Mutating a minibinder against a Pseudomonas Knr4/Smi1-like protein

The surface that the binder covers on this Knr4/Smi1-like domain-containing protein from Pseudomonas is formed by strands, loops and a helical edge, and it mixes nonpolar side chains with glycines and acidic residues. The binder is an 89-residue miniprotein that meets it with a sheet, a helix and several loops.

Target sequence: MIDGQWHGVSGASQEALARLREVAPQVLPEQYYQLLAFSNGGEGPLEVMPLILVLDSAQCAADPENIAFHEQTLPGLFVFGSNGVGDFMAFDLRGPAPPWPVVWFSAIEPQESIQVIAADFAQFMARVGKE

Starting binder sequence: MIETRTQTFKSGNISLTITNTVYIDDEDPNKREYSYVAILKLDEDTELEIKGEDYNVKHALIEIYKQLKDVFKGKKVEREPMTIVRRKR

Folding the sequences together gives this model.
């Protein structure tokens, strides 16, 4: 799952994962759901910006108020985590088809700050747990 | 162990500093408690402070940014690199 440092919690229930699949605006990678089944939240370092992944729980990622806030902030992304302070991480769903890139952006200047972390979630996960 | 994460955003006289303090159990590194302080300085004499002790990191961040992000709207923002400081007991 994660080859490196991870500070995890209990995995998400199948009910929580089913709800997340239902509200996600696109089919997200299975590895994302597998990660949440392994650890419904938790955190670990990233060897690239923004340096820390604090993983949103399935319930938080699926929360309609959170989704609405992020959609108002920068449309077309699905936020799955943060660095615990000023930056969010998301699937970039603005393209025509998967694989969805993983991006980060600053909460304060979202449009001007957005940058690609990885071309897909598998490449992103390869950088988790490493400084 | 105590890990402190700090991020600062600046535009002219305005600055926003977010500090996330993580209290990590000595025996179980997966046991973590979080506290948050966001300080918005509008000028030399005007400062707003938001505090939270919230185990739900997502909820704390959204509450901070709902209140504060529009302060910087239309301004050029300098994002200082996040700093991480670790202190053993």
């Amino acid at each position: 799952m994660i080859d490196g440092q991870w500070h995890g919690v209990s995995g998400a229930s199948q009910e929580a994962l089913a709800r997340l699949r239902e509200v996600a605006p696109q089919v997200l990678p299975e590895q994302y759901y597998q990660l949440l089944a392994f650890s419904n939240g938790g955190e670990g370092p990233l060897e690239v910006m923004p340096l820390i992944l604090v993983l949103d729980s399935a319930q938080c990622a699926a929360d309609p108020e959170n989704i609405a806030f992020h959609e108002q902030t920068l449309p077309g992304l699905f936020v799955f985590g943060s660095n615990g302070v000023g930056d969010f991480m998301a699937f970039d769903l603005r393209g025509p088809a998967p694989p969805w890139p993983v991006v980060w952006f600053s909460a304060i200047e979202p449009q001007e700050s957005i940058q690609v972390i990885a071309a897909d979630f598998a490449q992103f996960m390869a950088r988790v747990g490493k400084e | 162990m105590i890990e402190t994460r700090t991020q600062t955003f600046k535009s002219g006289n305005i600055s926003l500093t977010i500090t996330n303090t993580v209290y990590i159990d000595d025996e179980d590194p997966n046991k973590r408690e979080y506290s948050y302080v966001a300080i918005l300085k509008l000028d030399e004499d005007t400062e707003l402070e938001i505090k939270g002790e919230d185990y739900n990191v997502k909820h704390a961040l959204i509450e901070i940014y709902k209140q504060l992000k529009d302060v910087f709207k239309g301004k050029k923002v300098e994002r200082e690199p996040m700093t991480i400081v670790r202190r053993k007991r």

All structures and binding effects described here are computed estimates, which only experiments could confirm. Each round mutates the parent, meaning the best design so far, and is compared with it. The parent stays the same unless mutations are said to be carried forward. Target residues are labelled as such, and all others belong to the binder.

Round 1 changes Arg5 to Lys and Ile84 to Glu. Both strand residues rest on target Ile52, and Arg5 also forms a salt bridge with target Glu43. The result is a large predicted loss. Lys5 keeps the arginine's contacts, but Glu84 hardly reaches target Ile52, and several contacts elsewhere disappear. A carboxylate beside this nonpolar residue may be costly, although the two mutations cannot be separated.

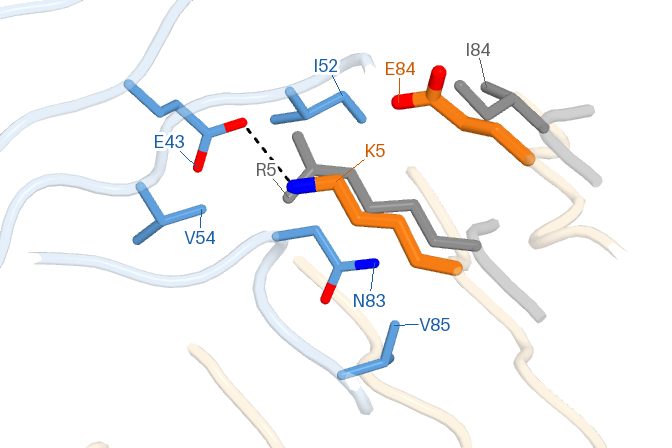
Arg5 to Lys and Ile84 to Glu near target Glu43 and Ile52, with old side chains in gray, new ones in orange and target residues in blue. Dashes in these pictures mark polar contacts in a single prediction; the discussion ignores those that don't recur across predictions.

Round 2 combines Asn20 to Gln with Lys58 to Ser. Asn20 grazes target Gly84 and Val85, while Lys58, on the helix, pairs with target Asp56, hydrogen-bonds to target His70 and lies against target Cys60 and Asn66. Predicted binding is unchanged. Gln20 meets target Gly84, and Ser58 has only a hydrogen bond to target Asp56, suggesting that the lysine's reach and charge are dispensable.

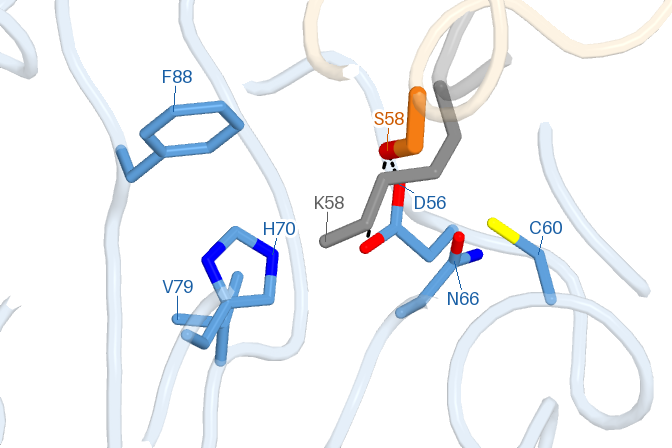
Lys58 to Ser beside target Asp56, Cys60, Asn66 and His70.

Round 3 repeats Asn20 to Gln and adds Asn30 to Ser and Arg86 to Lys. Loop residue Asn30 hydrogen-bonds to target His7, and Arg86 pairs with target Glu131. The prediction stays level. Lys86 preserves the salt bridge, whereas Ser30 touches target His7 without the hydrogen bond, which therefore seems to matter little.

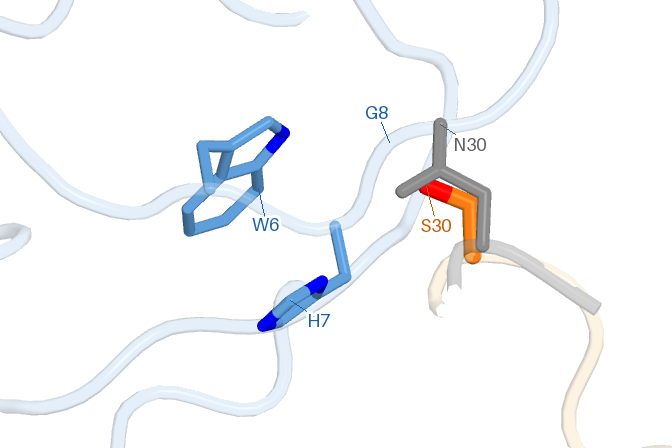
Asn30 to Ser beside target Trp6, His7 and Gly8.

In round 4, the mutations are Phe9 to Leu and Asn30 to Thr. Phe9 extends from the first strand over target Gly86 and Ile108. Predicted binding is reduced. Leu9 reaches only target Ile108, Thr30 leaves target His7, and Val77 loses its packing with target Ile108. Since position 30 has already tolerated a change, poorer packing around position 9 is the likelier cause.

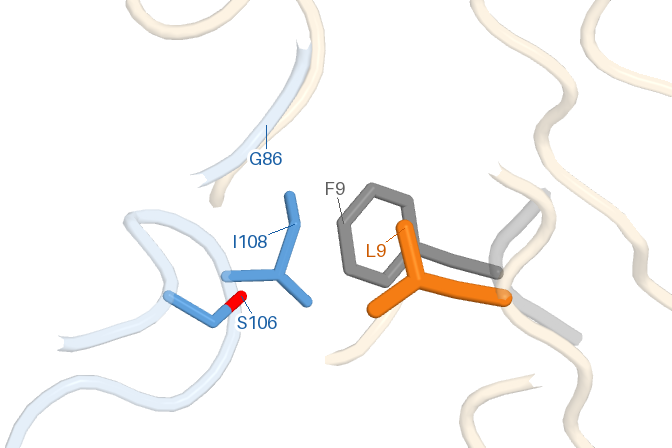
Phe9 to Leu near target Gly86 and Ile108.

Round 5 tests Pro29 to Leu and Arg32 to Gln. Pro29 skims target His7, while Arg32 hydrogen-bonds to it and forms a salt bridge with target Glu43. There is no predicted gain or loss. Leu29 remains peripheral, and Gln32 bonds to the backbone of target His7 and Gly8. New packing by Met1, Val22 and Ile24 may offset the missing salt bridge.

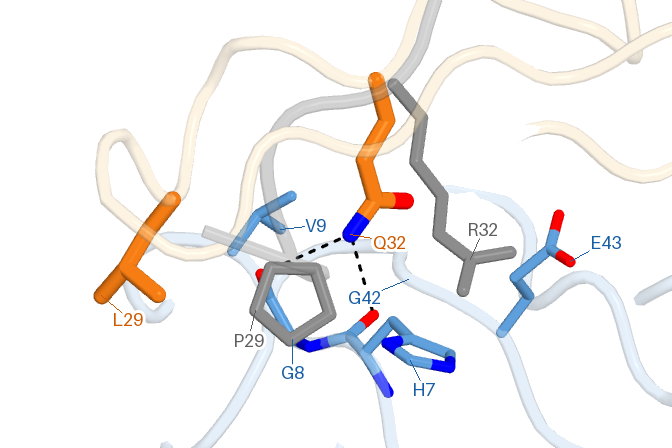
Arg32 to Gln and Pro29 to Leu near target His7, Gly8 and Glu43.

Round 6 makes two strand mutations, Tyr34 to His and Arg79 to Lys. Tyr34 hydrogen-bonds to target Glu43, and Arg79 pairs with target Asp87 while leaning on target Trp104. Predicted binding holds steady. Both replacements keep the polar interaction, which probably explains the tolerance, though Lys79 no longer touches target Trp104.

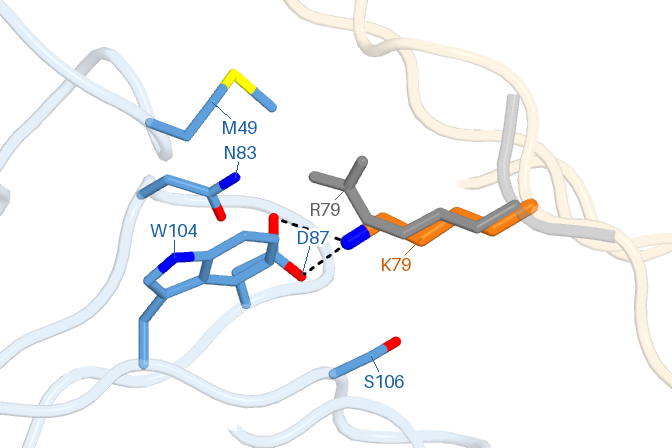
Arg79 to Lys beside target Asp87 and Trp104.

Round 7 pairs Gln7 to Asn with Ile84 to Thr, at strand positions that touch target Val85 and Ile52, respectively. Predicted binding is unchanged. Asn7 hydrogen-bonds to target Asp87 and the backbone of target Val85, while Thr84 has no stable contact. The new bonds may compensate, or the contact with target Ile52 may be modest in value.

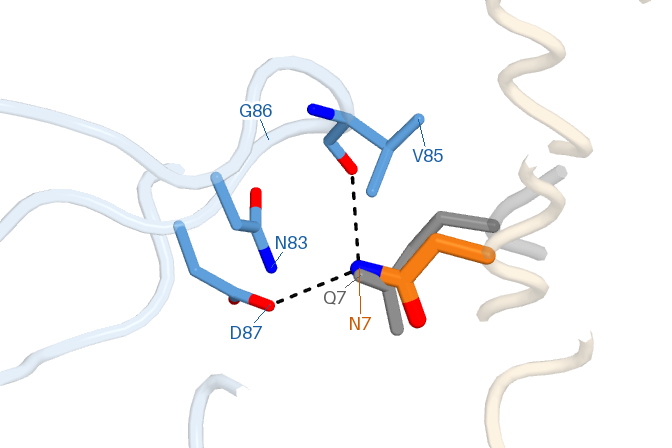
Gln7 to Asn near target Val85 and Asp87.

Round 8 introduces Asn30 to Ile and Arg79 to Tyr, replacing partners of target His7 and of target Asp87 and Trp104. The design is predicted to bind about as well as the parent. Ile30 loses target His7, but Tyr79 hydrogen-bonds to target Asp87 and spreads across target Met49, Trp104 and Ser106. In this setting, a ring with a hydroxyl can apparently stand in for the charge.

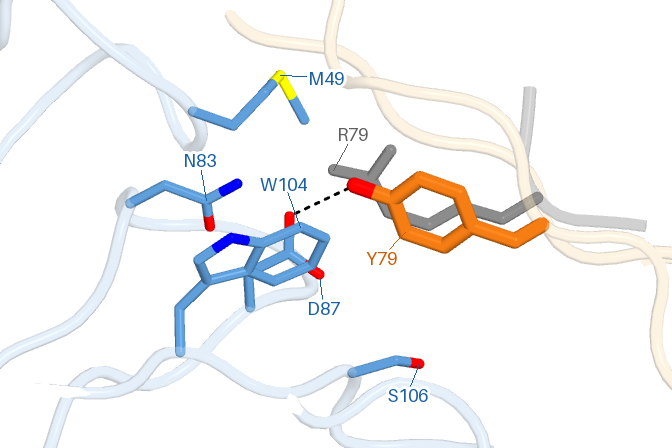
Arg79 to Tyr among target Met49, Asp87, Trp104 and Ser106.

Round 9 changes Arg32 to Tyr and Ile62 to Leu. Arg32 spans target His7 and Glu43, and helix residue Ile62 sits against target Asn66 and Phe69. Predicted binding is again unchanged. Leu62 keeps the same partners, and Tyr32 rests on target His7 and bonds to its backbone. As in round 5, the salt bridge from position 32 appears replaceable.

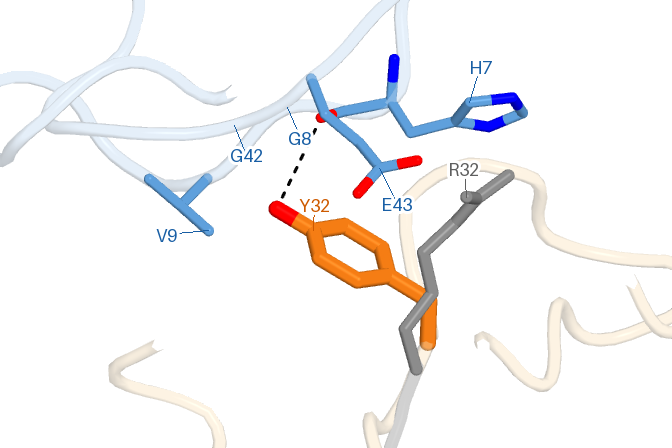
Arg32 to Tyr near target His7 and Glu43.

Round 10 combines Pro29 to Glu, at the fringe near target His7, with Tyr65 to Leu on the helix. Tyr65 covers target Gly86, Phe88, Ala107 and Ile108 and hydrogen-bonds to the backbone of target Val85. This gives a predicted gain, and both mutations are carried forward. Glu29 stays marginal, Leu65 contacts target Phe88 and Ala107, and Gln7 now bonds to target Asp87 and the Val85 backbone. A smaller nonpolar residue may seat the helix better and leave that backbone to Gln7, but neither mutation is tested alone.

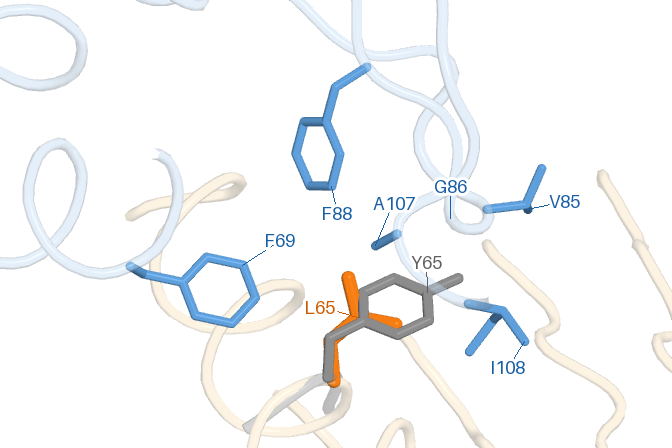
Tyr65 to Leu near target Val85, Phe88, Ala107 and Ile108.

Round 11 applies His59 to Ser and Met82 to Ile to the new parent. His59, on the helix, hydrogen-bonds to target Asp63, and loop residue Met82 lies on target Leu51 and Val85. A predicted loss follows. Ile82 retains both partners and adds target Asn83, whereas Ser59 finds no lasting contact. Losing the polar link at position 59 is a plausible cause.

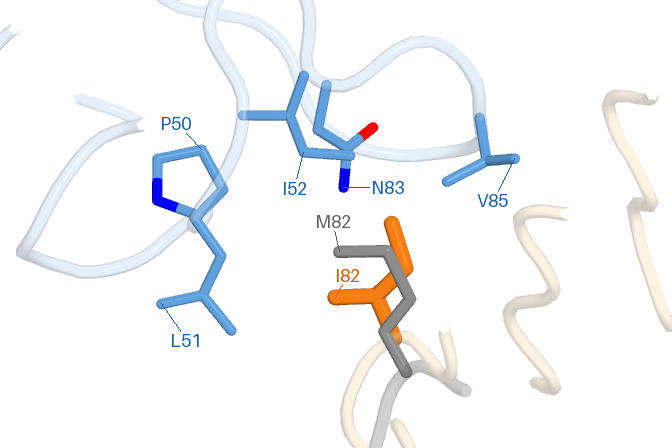
Met82 to Ile near target Leu51, Asn83 and Val85.

Round 12 brings together Tyr34 to Arg, Lys58 to Ser and His59 to Ser, at positions that engage target Glu43, Asp56 and Asp63, respectively. Predicted binding matches the parent's. Arg34 forms a salt bridge with target Glu43, Ser58 bonds to target Asp56, and this time Ser59 bonds to target Asn66. Having a polar partner may matter more at position 59 than having histidine.

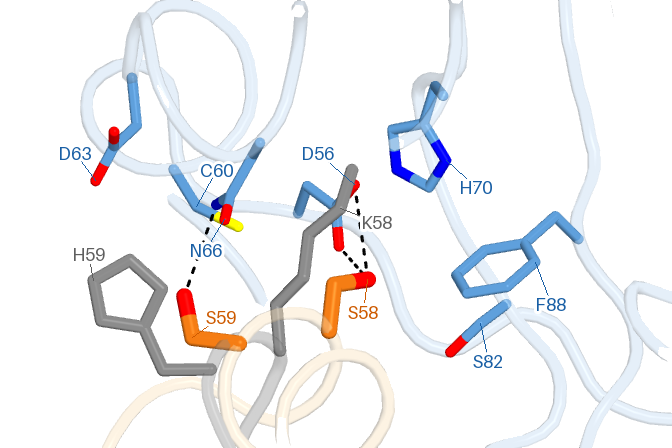
Lys58 to Ser and His59 to Ser near target Asp56, Asp63 and Asn66.

Round 13 places aromatics on the strands with Arg5 to Tyr, Phe9 to Trp and Arg79 to Phe. The arginines pair with target Glu43 and Asp87, respectively, and Phe9 touches target Ile108. Predicted binding is greatly reduced. Trp9 adds contacts with target Gly86 and Ser106, but Tyr5 shifts to target Val54 and Phe79 makes no steady contact. The lost salt bridges probably outweigh the added packing, and unlike Lys or Tyr, Phe79 cannot hydrogen-bond to target Asp87.

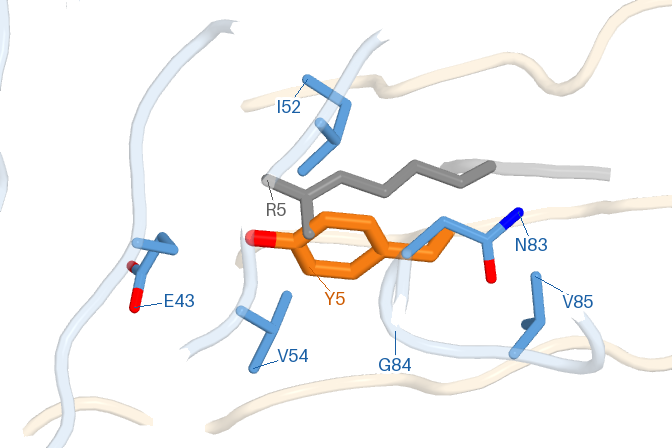
Arg5 to Tyr near target Glu43, Ile52 and Val54.

Round 14 consists of Asn20 to Thr, His59 to Ala and Ile62 to Asp. Asn20 is at the edge of target Gly84 and Val85, His59 bonds to target Asp63, and Ile62 contacts target Asn66 and Phe69. The outcome is a predicted loss. Thr20 bonds to the backbone of target Gly84, but Ala59 has no partner and Asp62 keeps only target Phe69. An acid beside that ring is probably unfavorable, and Lys58 also loses its salt bridge.

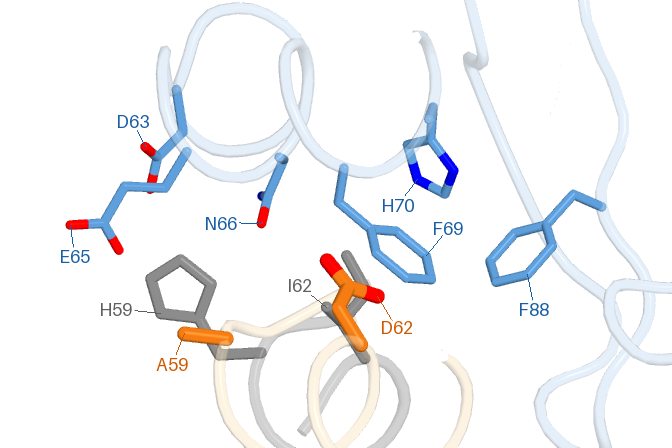
Ile62 to Asp and His59 to Ala near target Asp63, Asn66 and Phe69.

Round 15 tests Lys58 to Glu and Val77 to Tyr. Lys58 pairs with target Asp56, and loop residue Val77 touches target Ile108 and Glu109. Predicted binding is reduced. Tyr77 keeps both partners, while Glu58 still bonds to target His70 but puts a negative charge next to target Asp56. Because neutral Ser is tolerated here, repulsion is a likelier explanation than the missing salt bridge.

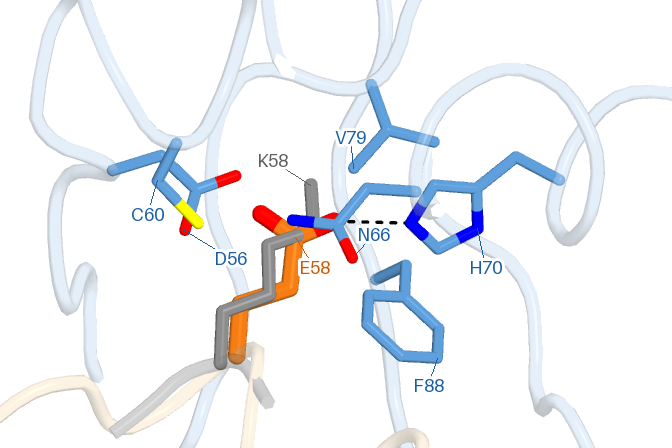
Lys58 to Glu beside target Asp56, Cys60 and His70.

Round 16 changes Gln7 to Tyr, Lys69 to His and Arg79 to Tyr. Gln7 bonds to target Val85 and Asp87, loop residue Lys69 rests on target Phe69, and Arg79 contacts target Asp87 and Trp104. The predicted loss is large. Tyr7 packs broadly and bonds to target Ser106 but gives up the glutamine's hydrogen bonds, and His69 disengages. Tyr79 bonds to target Asp87 without the packing seen in round 8, perhaps because the two rings crowd the same area.

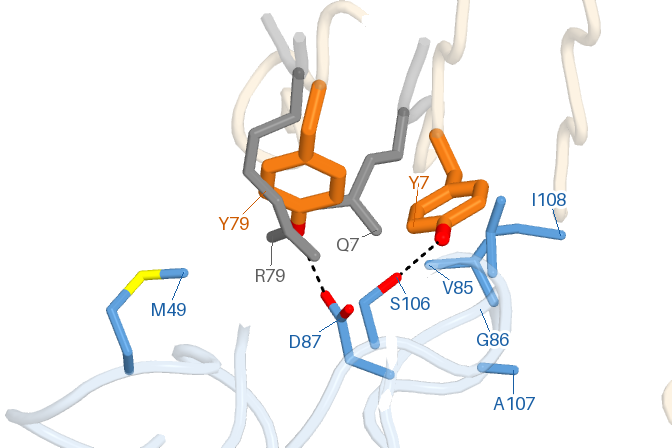
Gln7 to Tyr and Arg79 to Tyr around target Val85, Asp87 and Ser106.

Round 17 combines Tyr36 to His, Lys58 to Ser and Met82 to Ile. Strand residue Tyr36 lies on target Gly84, Lys58 pairs with target Asp56, and Met82 covers target Leu51 and Val85. Predicted binding is improved, and all three mutations are carried forward. His36 only brushes target Gly84, Ser58 bonds to target Asp56, and Ile82 extends its packing to target Met49. That packing may help, but Ile82 also appeared in the loss of round 11, so the gain belongs to the combination.

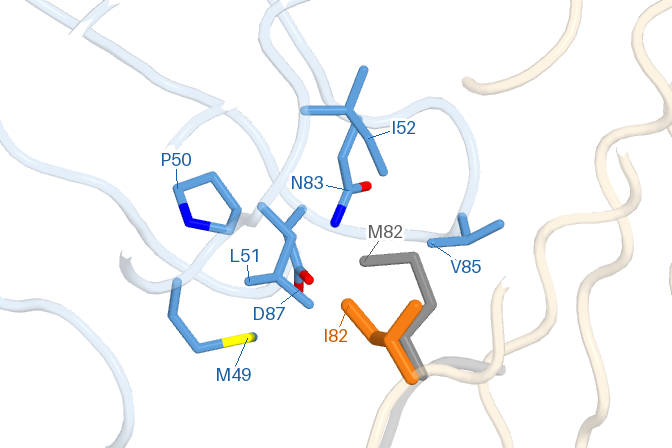
Met82 to Ile among target Met49, Leu51 and Val85.

Round 18 makes Asn20 to Ile and Ile84 to Pro in this parent. Asn20 lightly touches target Asn83, Gly84 and Val85, and Ile84 contacts target Ile52. The pair brings a predicted loss. Ile20 settles on target Val85, while Pro84 loses target Ile52. Thr84 gave up that contact without a net cost, so proline may additionally disturb the strand.

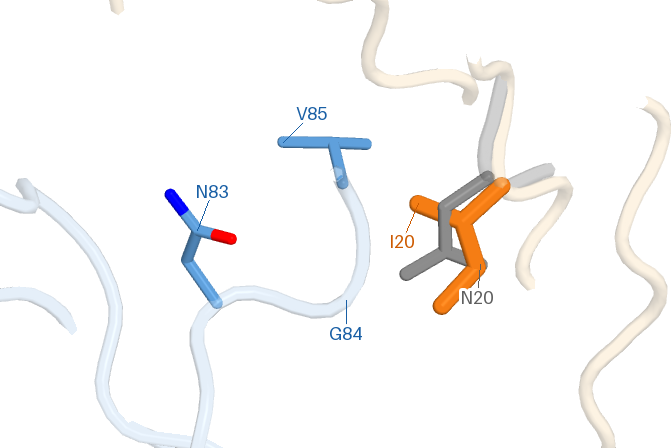
Asn20 to Ile beside target Asn83, Gly84 and Val85.

Round 19 introduces Glu29 to Lys, Asn30 to His and Leu61 to Lys. The two loop residues lie by target His7, and Leu61 projects from the helix onto target Gly84, Gly86 and Phe88. Predicted binding is sharply reduced. Lys29 and His30 both engage target His7, and Lys61 lies among target Ser82, Gly84, Val85 and Phe88 without a salt bridge. Burying an unpaired charge there is the likely cost.

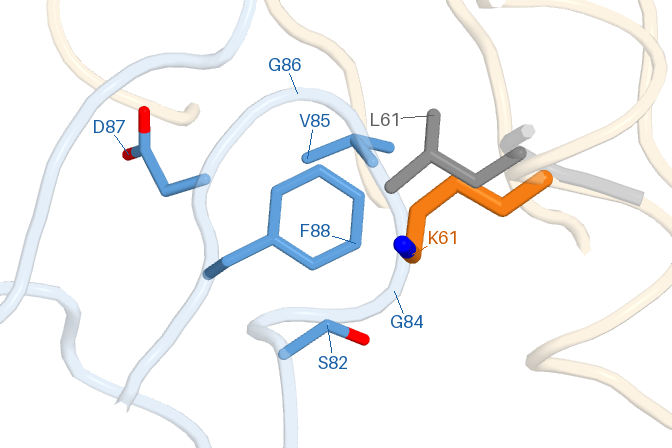
Leu61 to Lys among target Ser82, Gly84, Val85 and Phe88.

The best design is that of round 17, with a confidently modelled interface and a large predicted gain over the start. It carries Pro29 to Glu, Tyr36 to His, Lys58 to Ser, Tyr65 to Leu and Met82 to Ile.

Final binder sequence: MIETRTQTFKSGNISLTITNTVYIDDEDENKREYSHVAILKLDEDTELEIKGEDYNVSHALIEILKQLKDVFKGKKVEREPITIVRRKR

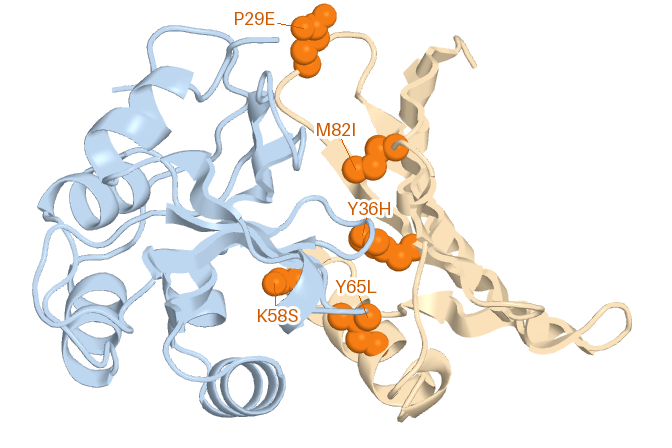
The final complex, with the target in pale blue, the binder in pale orange and side chains that differ from the start as orange spheres.

Although no mutation is isolated, the predictions favor a nonpolar center of moderate bulk. Leu61, Ile62 and Leu65 cover the area around target Phe69 and Phe88, Phe9 joins Leu16, Phe72 and Val77 around target Ile108, and Ile82 lies across target Met49, Leu51 and Val85. Around this center they favor polar partners for the target's acids: Arg5 for target Glu43, a small amide at position 7 and Arg or Lys at 79 for target Asp87, Ser or Lys at 58 for target Asp56, and a hydrogen-bonding residue at 59 for target Asp63 or Asn66. Positions 29, 32 and 34 accept varied side chains. The predictions argue against an acid at 58, a charge at 61, 62 or 84, proline at 84, and aromatic rings that displace the polar contacts at 5 and 7.